# Side-chain edits in a nanobody against a Bacteroidota glycosyltransferase

An aspartate projects from a loop of this Bacteroidota glycosyltransferase, just ahead of a helix bearing leucines and lysines. The binder designed against the enzyme was a 116-residue nanobody (VHH). All structures and outcomes were computed, and none was checked by experiment.

Target sequence: MTDSLLIVFTKNLVEGKVKTRLAKSIGDRAALQVYTLLLEHTKSITADLNFNTRVGYSEYADDKDTWNISEVSKFIQQGSDLGERMKQAFEEGFKDGFRKVILIGGDCFNLKSRHLKAAFDALDDKNFVFGPALDGGYYLIGMRYMYEQLFQNKSWGTDTVLKDTLEDLKDEAVFLLEPLNDIDTLEDLKACQPLLNQIELND

Starting nanobody: QVQLQESGGGLVQAGGSLRLSCAASGNDSSIYLAGWYRQAPGKEREFVAGIVLYYTSYADSVKGRFTISRDNAKNTVYLQMNSLKPEDTAVYYCAARPLGTRFKYWGQGTQVTVSS

The two are predicted to dock like this:
């Protein structure tokens, strides 16, 4: 058994409840299609890697999506906001004996298996790892021990999240992956031609 | 609107040094997250170096030779490239997210050629 845990946060595949900012530009159905493709991409880059994977759902554990229960375990995110939900997911991972825990949100089409491998490798000698998102958040966060401050006093969904998180860690051993772009707006989607070519737009 | 302009590229002998600059201009051009990427002919664009606040990161191929830095007063990000090798030959691109904007901006690229 590896001591490495990957946590994937996902929303349930419900029209009107995913990619709502993007949906304002392209409609709920197309936004769901985009999110479904992002989820499939996230699954593909985690396949055949040597770590345990848990998939956390926003409302209910989905047993009919791309995630095969024989390959991953599934859970329901717990907490009143994103920070509390992430905090609890890390706490459960450390409680279960994992020593390197990484969480991703699955919104980044340019995220690859090599980024996941580099992140776990970095936790061999760094305490924290981040993948900076170009919207001011992060696409990946990992740690070797629980540091609750990272999940406190953050304006989730704003461009201040990564900056404030790194300031909490200014005296810590931190590794940064290359910055990547999350898919959240029409402009983000337009900048990602392979994904754009796979969807049908209704406007 | 924010614009990024790279400068400082050119031809240099192996073992030499160059300093690339990426200057941001526009309404709100303060930069806290920036990166340098490069693309050699026939290859995919690859990450070279990044800076977020006071943290830096480097590709393994350039660690110890390249240094990224930022001058907030000039809204400029630098890449100091020492001990250059022919395999560093590429077009170098700056990418940055100025504070208060939602979008990543790319510069137009500057050519670096390292002769053996």
């Amino acid at each position: 058994m590896t001591d490495s845990l990957l946590i994937v946060f996902t929303k349930n595949l419900v029209e009107g409840k995913v990619k709502t900012r993007l949906a304002k530009s392209i409609g709920d159905r197309a936004a769901l299609q985009v999110y479904t493709l992002l989820l499939e991409h996230t699954k593909s880059i985690t396949a055949d890697l040597n770590f345990n994977t848990r998939v956390g759902y926003s409302e209910y554990a989905d047993d009919k999506d791309t995630w095969n229960i024989s390959e991953v375990s599934k859970f329901i995110q717990q907490g009143s906001d994103l920070g509390e939900r992430m905090k609890q997911a890390f706490e459960e991972g450390f409680k279960d004996g994992f020593r390197k825990v990484i969480l991703i949100g699955g919104d980044c089409f340019n995220l690859k298996s090599r980024h996941l491998k580099a992140a776990f490798d970095a936790l061999d000698d760094k305490n924290f790892v981040f993948g900076p998102a170009l919207d001011g958040g992060y696409y990946l966060i990992g740690m070797r021990y629980m540091y609750e401050q990272l999940f406190q006093n953050k304006s989730w969904g704003t461009d201040t999240v990564l900056k404030d998180t790194l300031e909490d860690l200014k005296d810590e051993a931190v590794f940064l992956l290359e910055p990547l772009n999350d898919i959240d707006t029409l402009e983000d989607l337009k900048a990602c031609q392979p994904l754009l070519n796979q969807i049908e737009l209704n406007d | 609107q924010v614009q990024l302009q790279e400068s400082g590229g050119g031809l240099v002998q192996a073992g030499g040094s160059l300093r690339l600059s990426c200057a941001a201009s526009g309404n709100d051009s303060s930069i806290y997250l920036a990166g340098w990427y490069r693309q050699a002919p026939g290859k995919e664009r690859e990450f070279v170096a990044g800076i977020v606040l006071y943290y830096t990161s480097y590709a393994d191929s350039v660690k110890g030779r390249f240094t990224i830095s930022r001058d907030n007063a000039k809204n400029t990000v630098y890449l100091q490239m020492n001990s250059l090798k022919p395999e560093d030959t590429a077009v170098y691109y700056c990418a940055a997210r100025p504070l208060g904007t939602r979008f990543k901006y790319w510069g137009q690229g500057t050519q670096v050629t390292v002769s053996s």

Residues are numbered sequentially along each chain, without an antibody numbering scheme. Each variant was compared with the parent sequence, meaning the best design up to that point.

## R97→K

The first edit replaced an arginine in the binder's CDR3. Its contacts were unknown, because the starting design could not be placed reliably on the target.

The result was a predicted gain, and K97 was carried forward. The lysine lay against target D135 and formed a salt bridge with target D159. A positive charge suits these acidic loops, but arginine has one too, so the smaller tip of lysine may simply have fitted better.

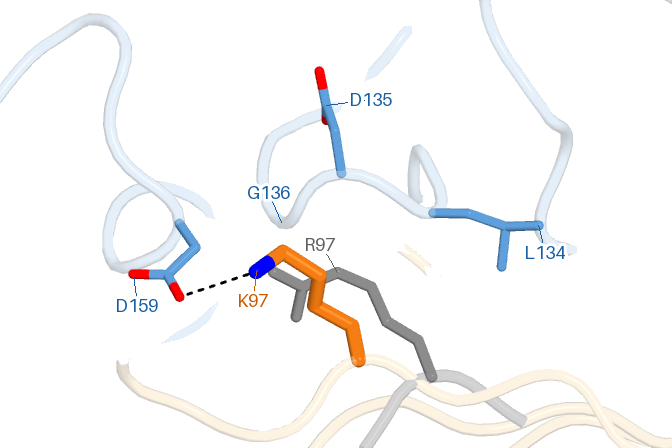
R97→K near target L134, D135, G136 and D159, with the old side chain in gray, the new one in orange and target residues in blue. These views use one predicted model apiece and draw its polar contacts as dashes; the text follows the consensus of the predictions, so the two can differ.

## V52→S

In CDR2, V52 rested on a hydrophobic patch formed by target P132, L162, L166 and L176.

Serine brought a large predicted loss and was discarded. The variant had no dependable binding mode, probably because a small polar side chain could not cover this nonpolar surface.

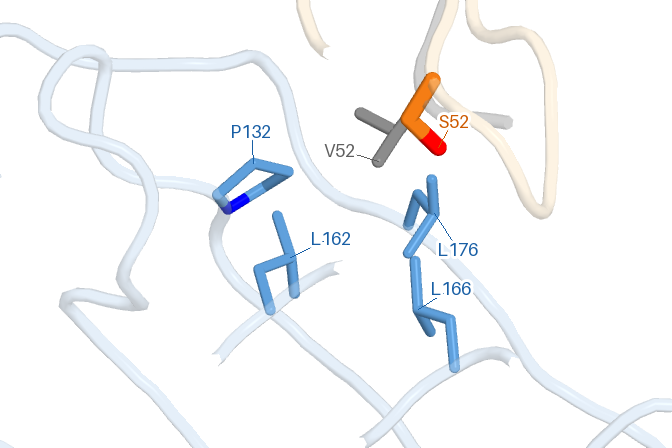
V52→S, overlaid on the parent pose, with target P132, L162, L166 and L176.

## Y54→W/Y55→L

Two CDR2 tyrosines changed together. Y54 had no consistent target contact, while Y55 touched target L166, V174 and L176 and hydrogen-bonded to the backbone of L169.

The pair produced a large predicted gain and entered the parent sequence. W54 reached target L166, L169 and K170, and L55 kept the three hydrophobic contacts without the hydrogen bond. The broad indole probably buried more of the helix face, although neither edit was tested alone.

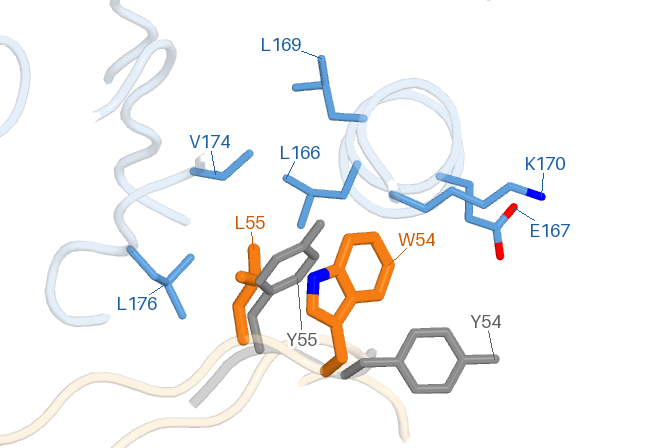
Y54→W/Y55→L beside target L166, L169, K170, V174 and L176.

## L33→Y

The binder's L33, in CDR1, sat against target L134 and P179.

A large predicted loss followed, so leucine stayed. Y33 touched only L134. Binder W54 and K97 picked up target E167 and L134, respectively, but Y32 lost its hydrogen bond to the D159 backbone and V52 left L162 and L166. The bulkier ring may have pushed the binder off the hydrophobic patch.

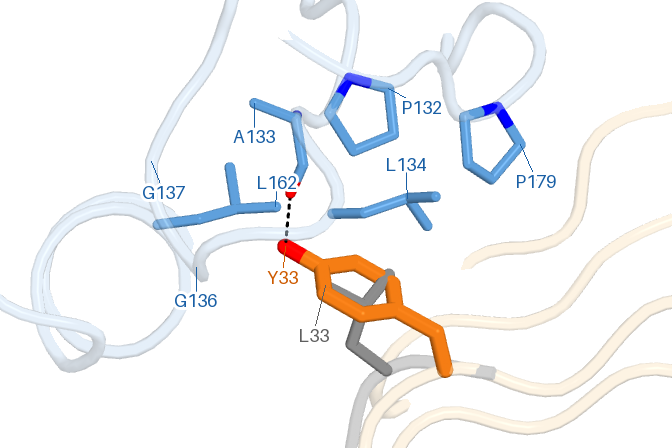
L33→Y among target P132, L134, L162 and P179.

## K104→H

K104, in CDR3, contacted target L134, hydrogen-bonded to N181 and formed a salt bridge with D188.

Histidine gave a predicted gain and was adopted. It kept only the L134 contact, while binder K97 gained one with target G136. The polar interactions were apparently dispensable, and a ring may suit L134, but the contacts did not clearly explain the gain.

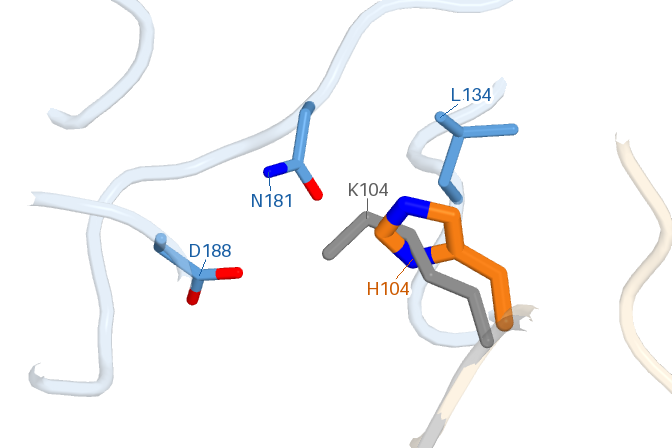
K104→H with target L134, N181 and D188.

## V52→I/K97→R/L99→N/G100→E

This variant combined one CDR2 edit with three in CDR3. V52 covered the hydrophobic patch, and K97 lay along target L134, D135 and G136 while pairing with D159. L99 touched target K163, and the G100 backbone hydrogen-bonded to D159.

The combination was rejected after a large predicted loss. I52 missed L162, and R97 bonded to D159 but left the other three residues. N99 and E100 only grazed K163 and D159, respectively. Binder Y37 and S57 also lost hydrogen bonds to the target backbone. Placing a glutamate beside D159 at the cost of a hydrogen bond was a plausible cause, though no edit was isolated.

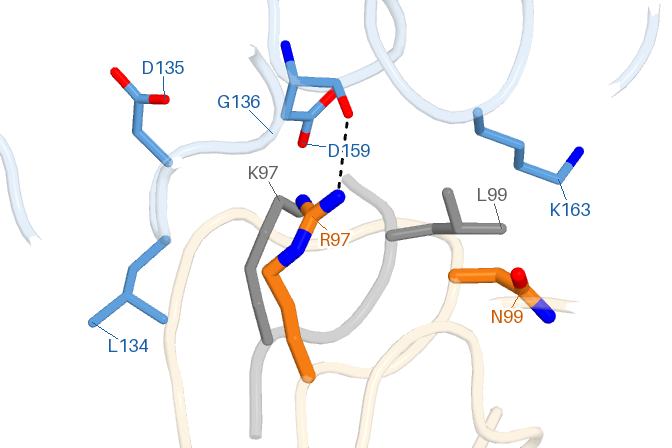
K97→R and L99→N, two of the four edits, near target L134, D135, G136, D159 and K163.

## W54→V/L55→T

In the parent sequence, W54 leaned on target L166 and K170, and L55 on L166, V174 and L176.

Shrinking both caused a large predicted loss, and the edits were dropped. V54 made no lasting contact, T55 kept only L176, and binder S57 lost its hydrogen bond to the target L177 backbone. The shorter side chains presumably left the surface around L166 uncovered.

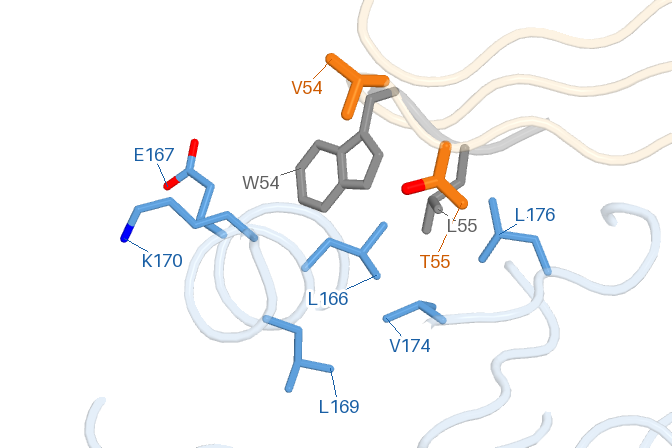
W54→V/L55→T beside target L166, K170, V174 and L176.

## G50→Y/L53→Y/L99→V/R102→Y

In CDR2, G50 brushed target P179, and L53 touched K163 and L166. In CDR3, L99 touched K163, while R102 lay against D159 and formed salt bridges with D135 and D184, close to the like-charged target R21.

These edits led to a large predicted loss, and none was kept. The binder could no longer be positioned with confidence. Three new tyrosines may have crowded the interface, and one removed a positive charge from an acidic region, but the effects could not be separated.

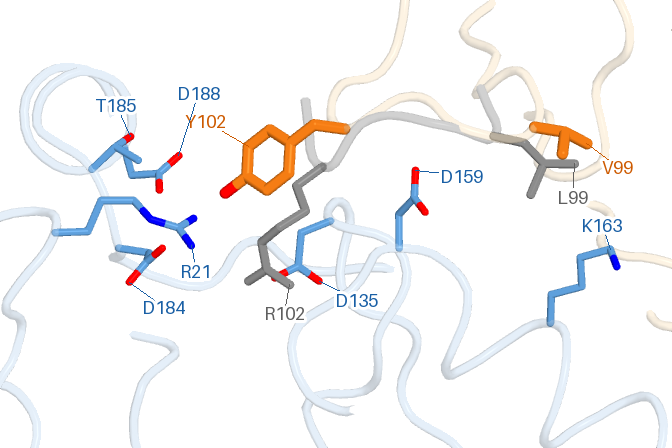
L99→V and R102→Y, two of the four edits, with target R21, D135, D159, K163 and D184.

## L99→S/R102→K

The same two CDR3 positions changed again, starting from L99 against target K163 and R102 among D135, D159 and D184.

This variant became the parent sequence with a predicted gain. S99 lightly touched D159. K102 remained near R21, kept the D159 contact and the D135 salt bridge, and hydrogen-bonded to the target G157 backbone. The D184 bridge and the bond from binder S57 to target L177 disappeared. Serine may suit these charged surroundings better than leucine, but either edit could have been responsible.

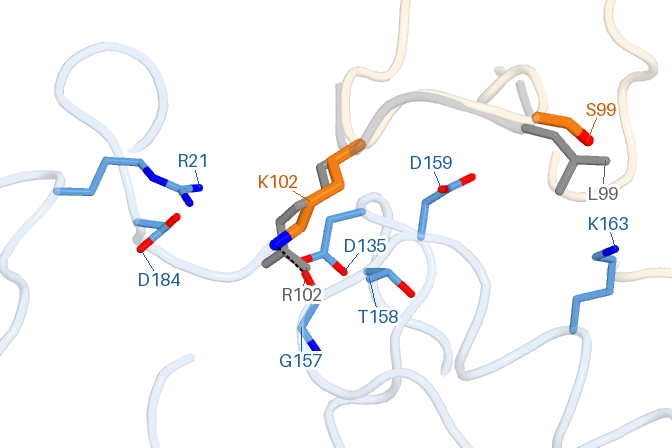
L99→S/R102→K near target R21, D135, G157, D159 and K163.

## Y32→D/V52→I/P98→M/H104→Y

These edits spanned all three CDRs. Y32 hydrogen-bonded to the target D159 backbone and touched K163, and V52 occupied the hydrophobic patch. P98 skimmed D159, and H104 rested on L134.

Together they yielded a predicted gain, and all four were retained. D32 formed a salt bridge with K163, despite lying near the like-charged D159. I52 contacted L162, L166 and L176, while M98 and Y104 kept their predecessors' contacts. Binder L33 gained target P132 and P179, and L53 gained E167, although K102 lost its salt bridge to D135. Closer packing or the new charge pair may have helped, with no single edit established as the cause.

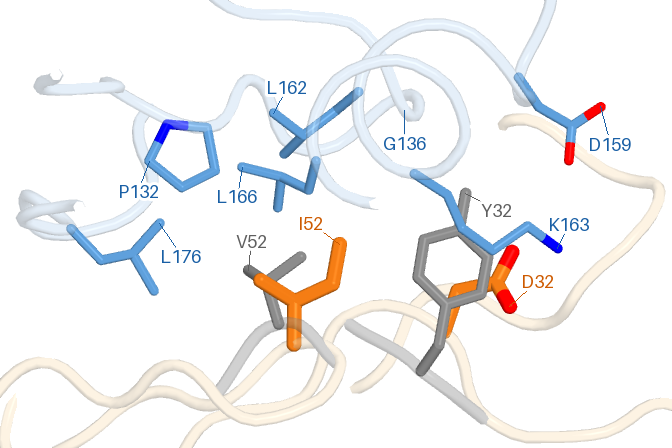
Y32→D and V52→I, two of the four edits, with target P132, D159, L162, K163, L166 and L176.

## S57→Y/Y104→V

S57, in CDR2, touched target L176 and hydrogen-bonded to the backbones of L176 and E178. Y104 lay on target L134.

The outcome was a predicted loss, leaving the parent sequence in place. Y57 spread across P132, L176, L177 and P179 without either hydrogen bond, and V104 still touched L134. Binder W54 gained E167 and T101 gained a backbone hydrogen bond to D159, but L33 lost P132 and P179, and I52 lost L176. The new tyrosine may have displaced these neighbors, though the smaller residue at 104 could also have contributed.

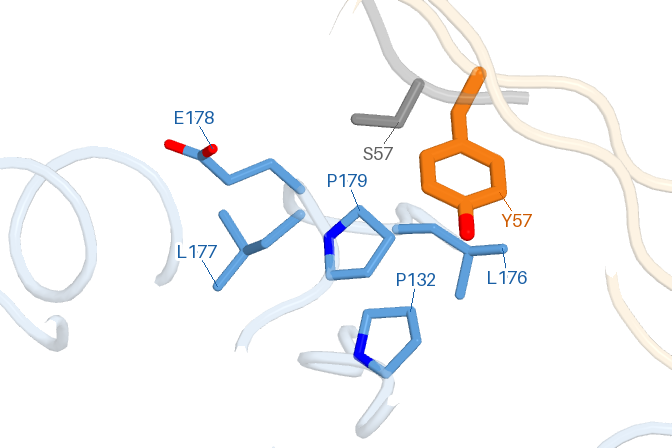
S57→Y, one of the two edits, against target P132, L176, L177, E178 and P179.

## I52→P/L55→I

Both CDR2 residues touched target L166 and L176, with I52 also reaching L162 and L55 reaching V174.

The variant suffered a large predicted loss and was set aside. No reliable complex emerged, although both replacements were nonpolar. Proline may have distorted the loop, or the branching of isoleucine at 55 may have fitted poorly.

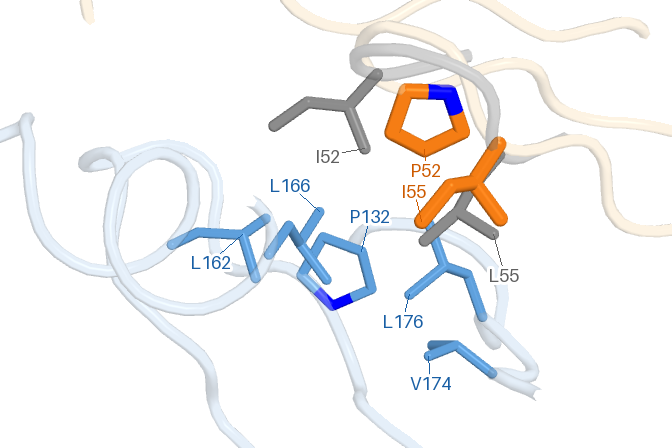
I52→P/L55→I with target P132, L162, L166, V174 and L176.

## D32→N

This CDR1 edit removed the charge of D32, which paired with target K163 and sat near D159.

The prediction was essentially unchanged, and D32 remained. N32 made only faint contact with both residues, and binder L53 lost target E167. Either the salt bridge contributed little, or relief from repulsion by D159 offset its removal.

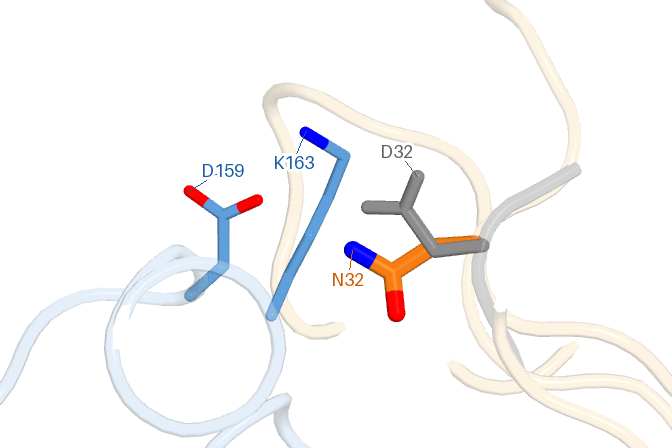
D32→N beside target D159 and K163.

## S99→T

The binder's S99, in CDR3, made only glancing contact with target D159 and K163.

Threonine gave neither a predicted gain nor a loss, so serine was kept. T99 touched the same residues just as lightly, suggesting room for an extra methyl group. The salt bridge of binder D32 and the hydrogen bond from S57 to target E178 vanished without evident cost.

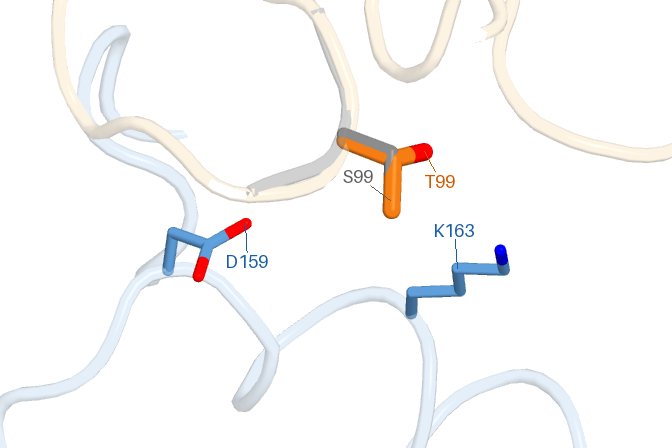
S99→T near target D159 and K163.

## K102→R

K102, in CDR3, contacted target D135, T158 and D159 and hydrogen-bonded to the G157 backbone, with R21 nearby.

Restoring arginine made no appreciable predicted difference, and lysine stayed. R102 formed a salt bridge with D135 and still touched D159, but gave up T158 and G157. Either cation seemed acceptable, which hinted that L99→S had mattered more in the earlier pair.

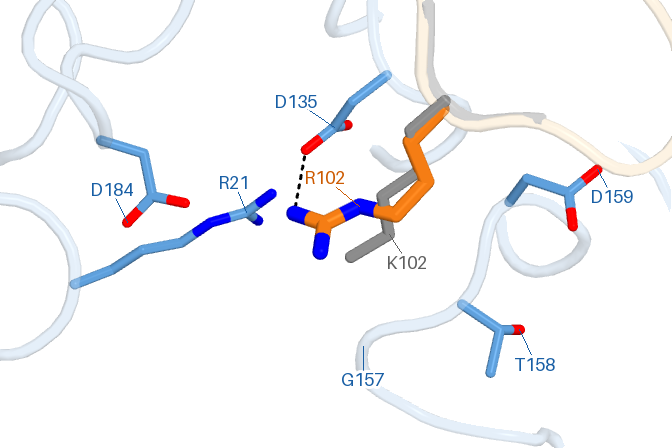
K102→R among target R21, D135, G157, T158 and D159.

## The final design

The best design carried Y32→D/V52→I/Y54→W/Y55→L/R97→K/P98→M/L99→S/R102→K/K104→Y. It represented a large predicted gain over the start and had a confidently modelled interface.

Final nanobody: QVQLQESGGGLVQAGGSLRLSCAASGNDSSIDLAGWYRQAPGKEREFVAGIILWLTSYADSVKGRFTISRDNAKNTVYLQMNSLKPEDTAVYYCAAKMSGTKFYYWGQGTQVTVSS

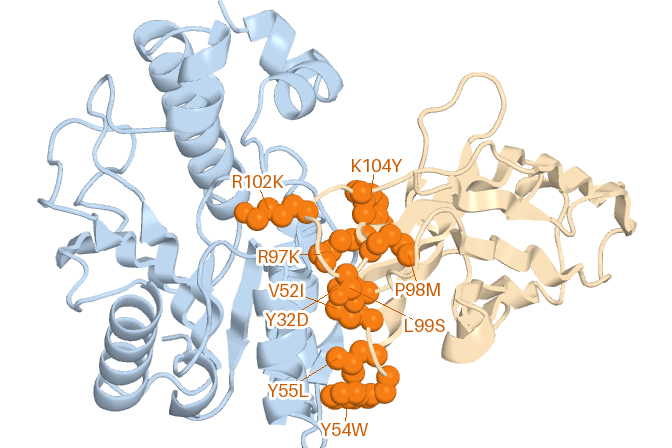
The final complex, with the target in pale blue, the binder in pale orange and side chains that differ from the start as orange spheres.

## What the target wants from a binder

The predictions favored hydrophobic coverage of target L162, L166, V174 and L176 by CDR2, with valine or isoleucine at 52, tryptophan at 54 and leucine at 53 and 55. Binder L33 covered target P132, L134 and P179, framework F47 met E178 and P179, and the small S57 hydrogen-bonded to the target backbone.

Around target D135 and D159, they favored lysine at 97, either lysine or arginine at 102, and a glycine at 100 whose backbone bonded to D159. Serine or threonine suited 99, aspartate or asparagine suited 32, and the preferred designs placed a ring at 104 against target L134.

The clearest edits to avoid were serine at 52, tyrosine at 33, and shrinking 54 and 55 together. Proline at 52, glutamate at 100 and tyrosine at 50, 53, 57 or 102 appeared only in combinations with predicted losses, so the evidence against each was less direct.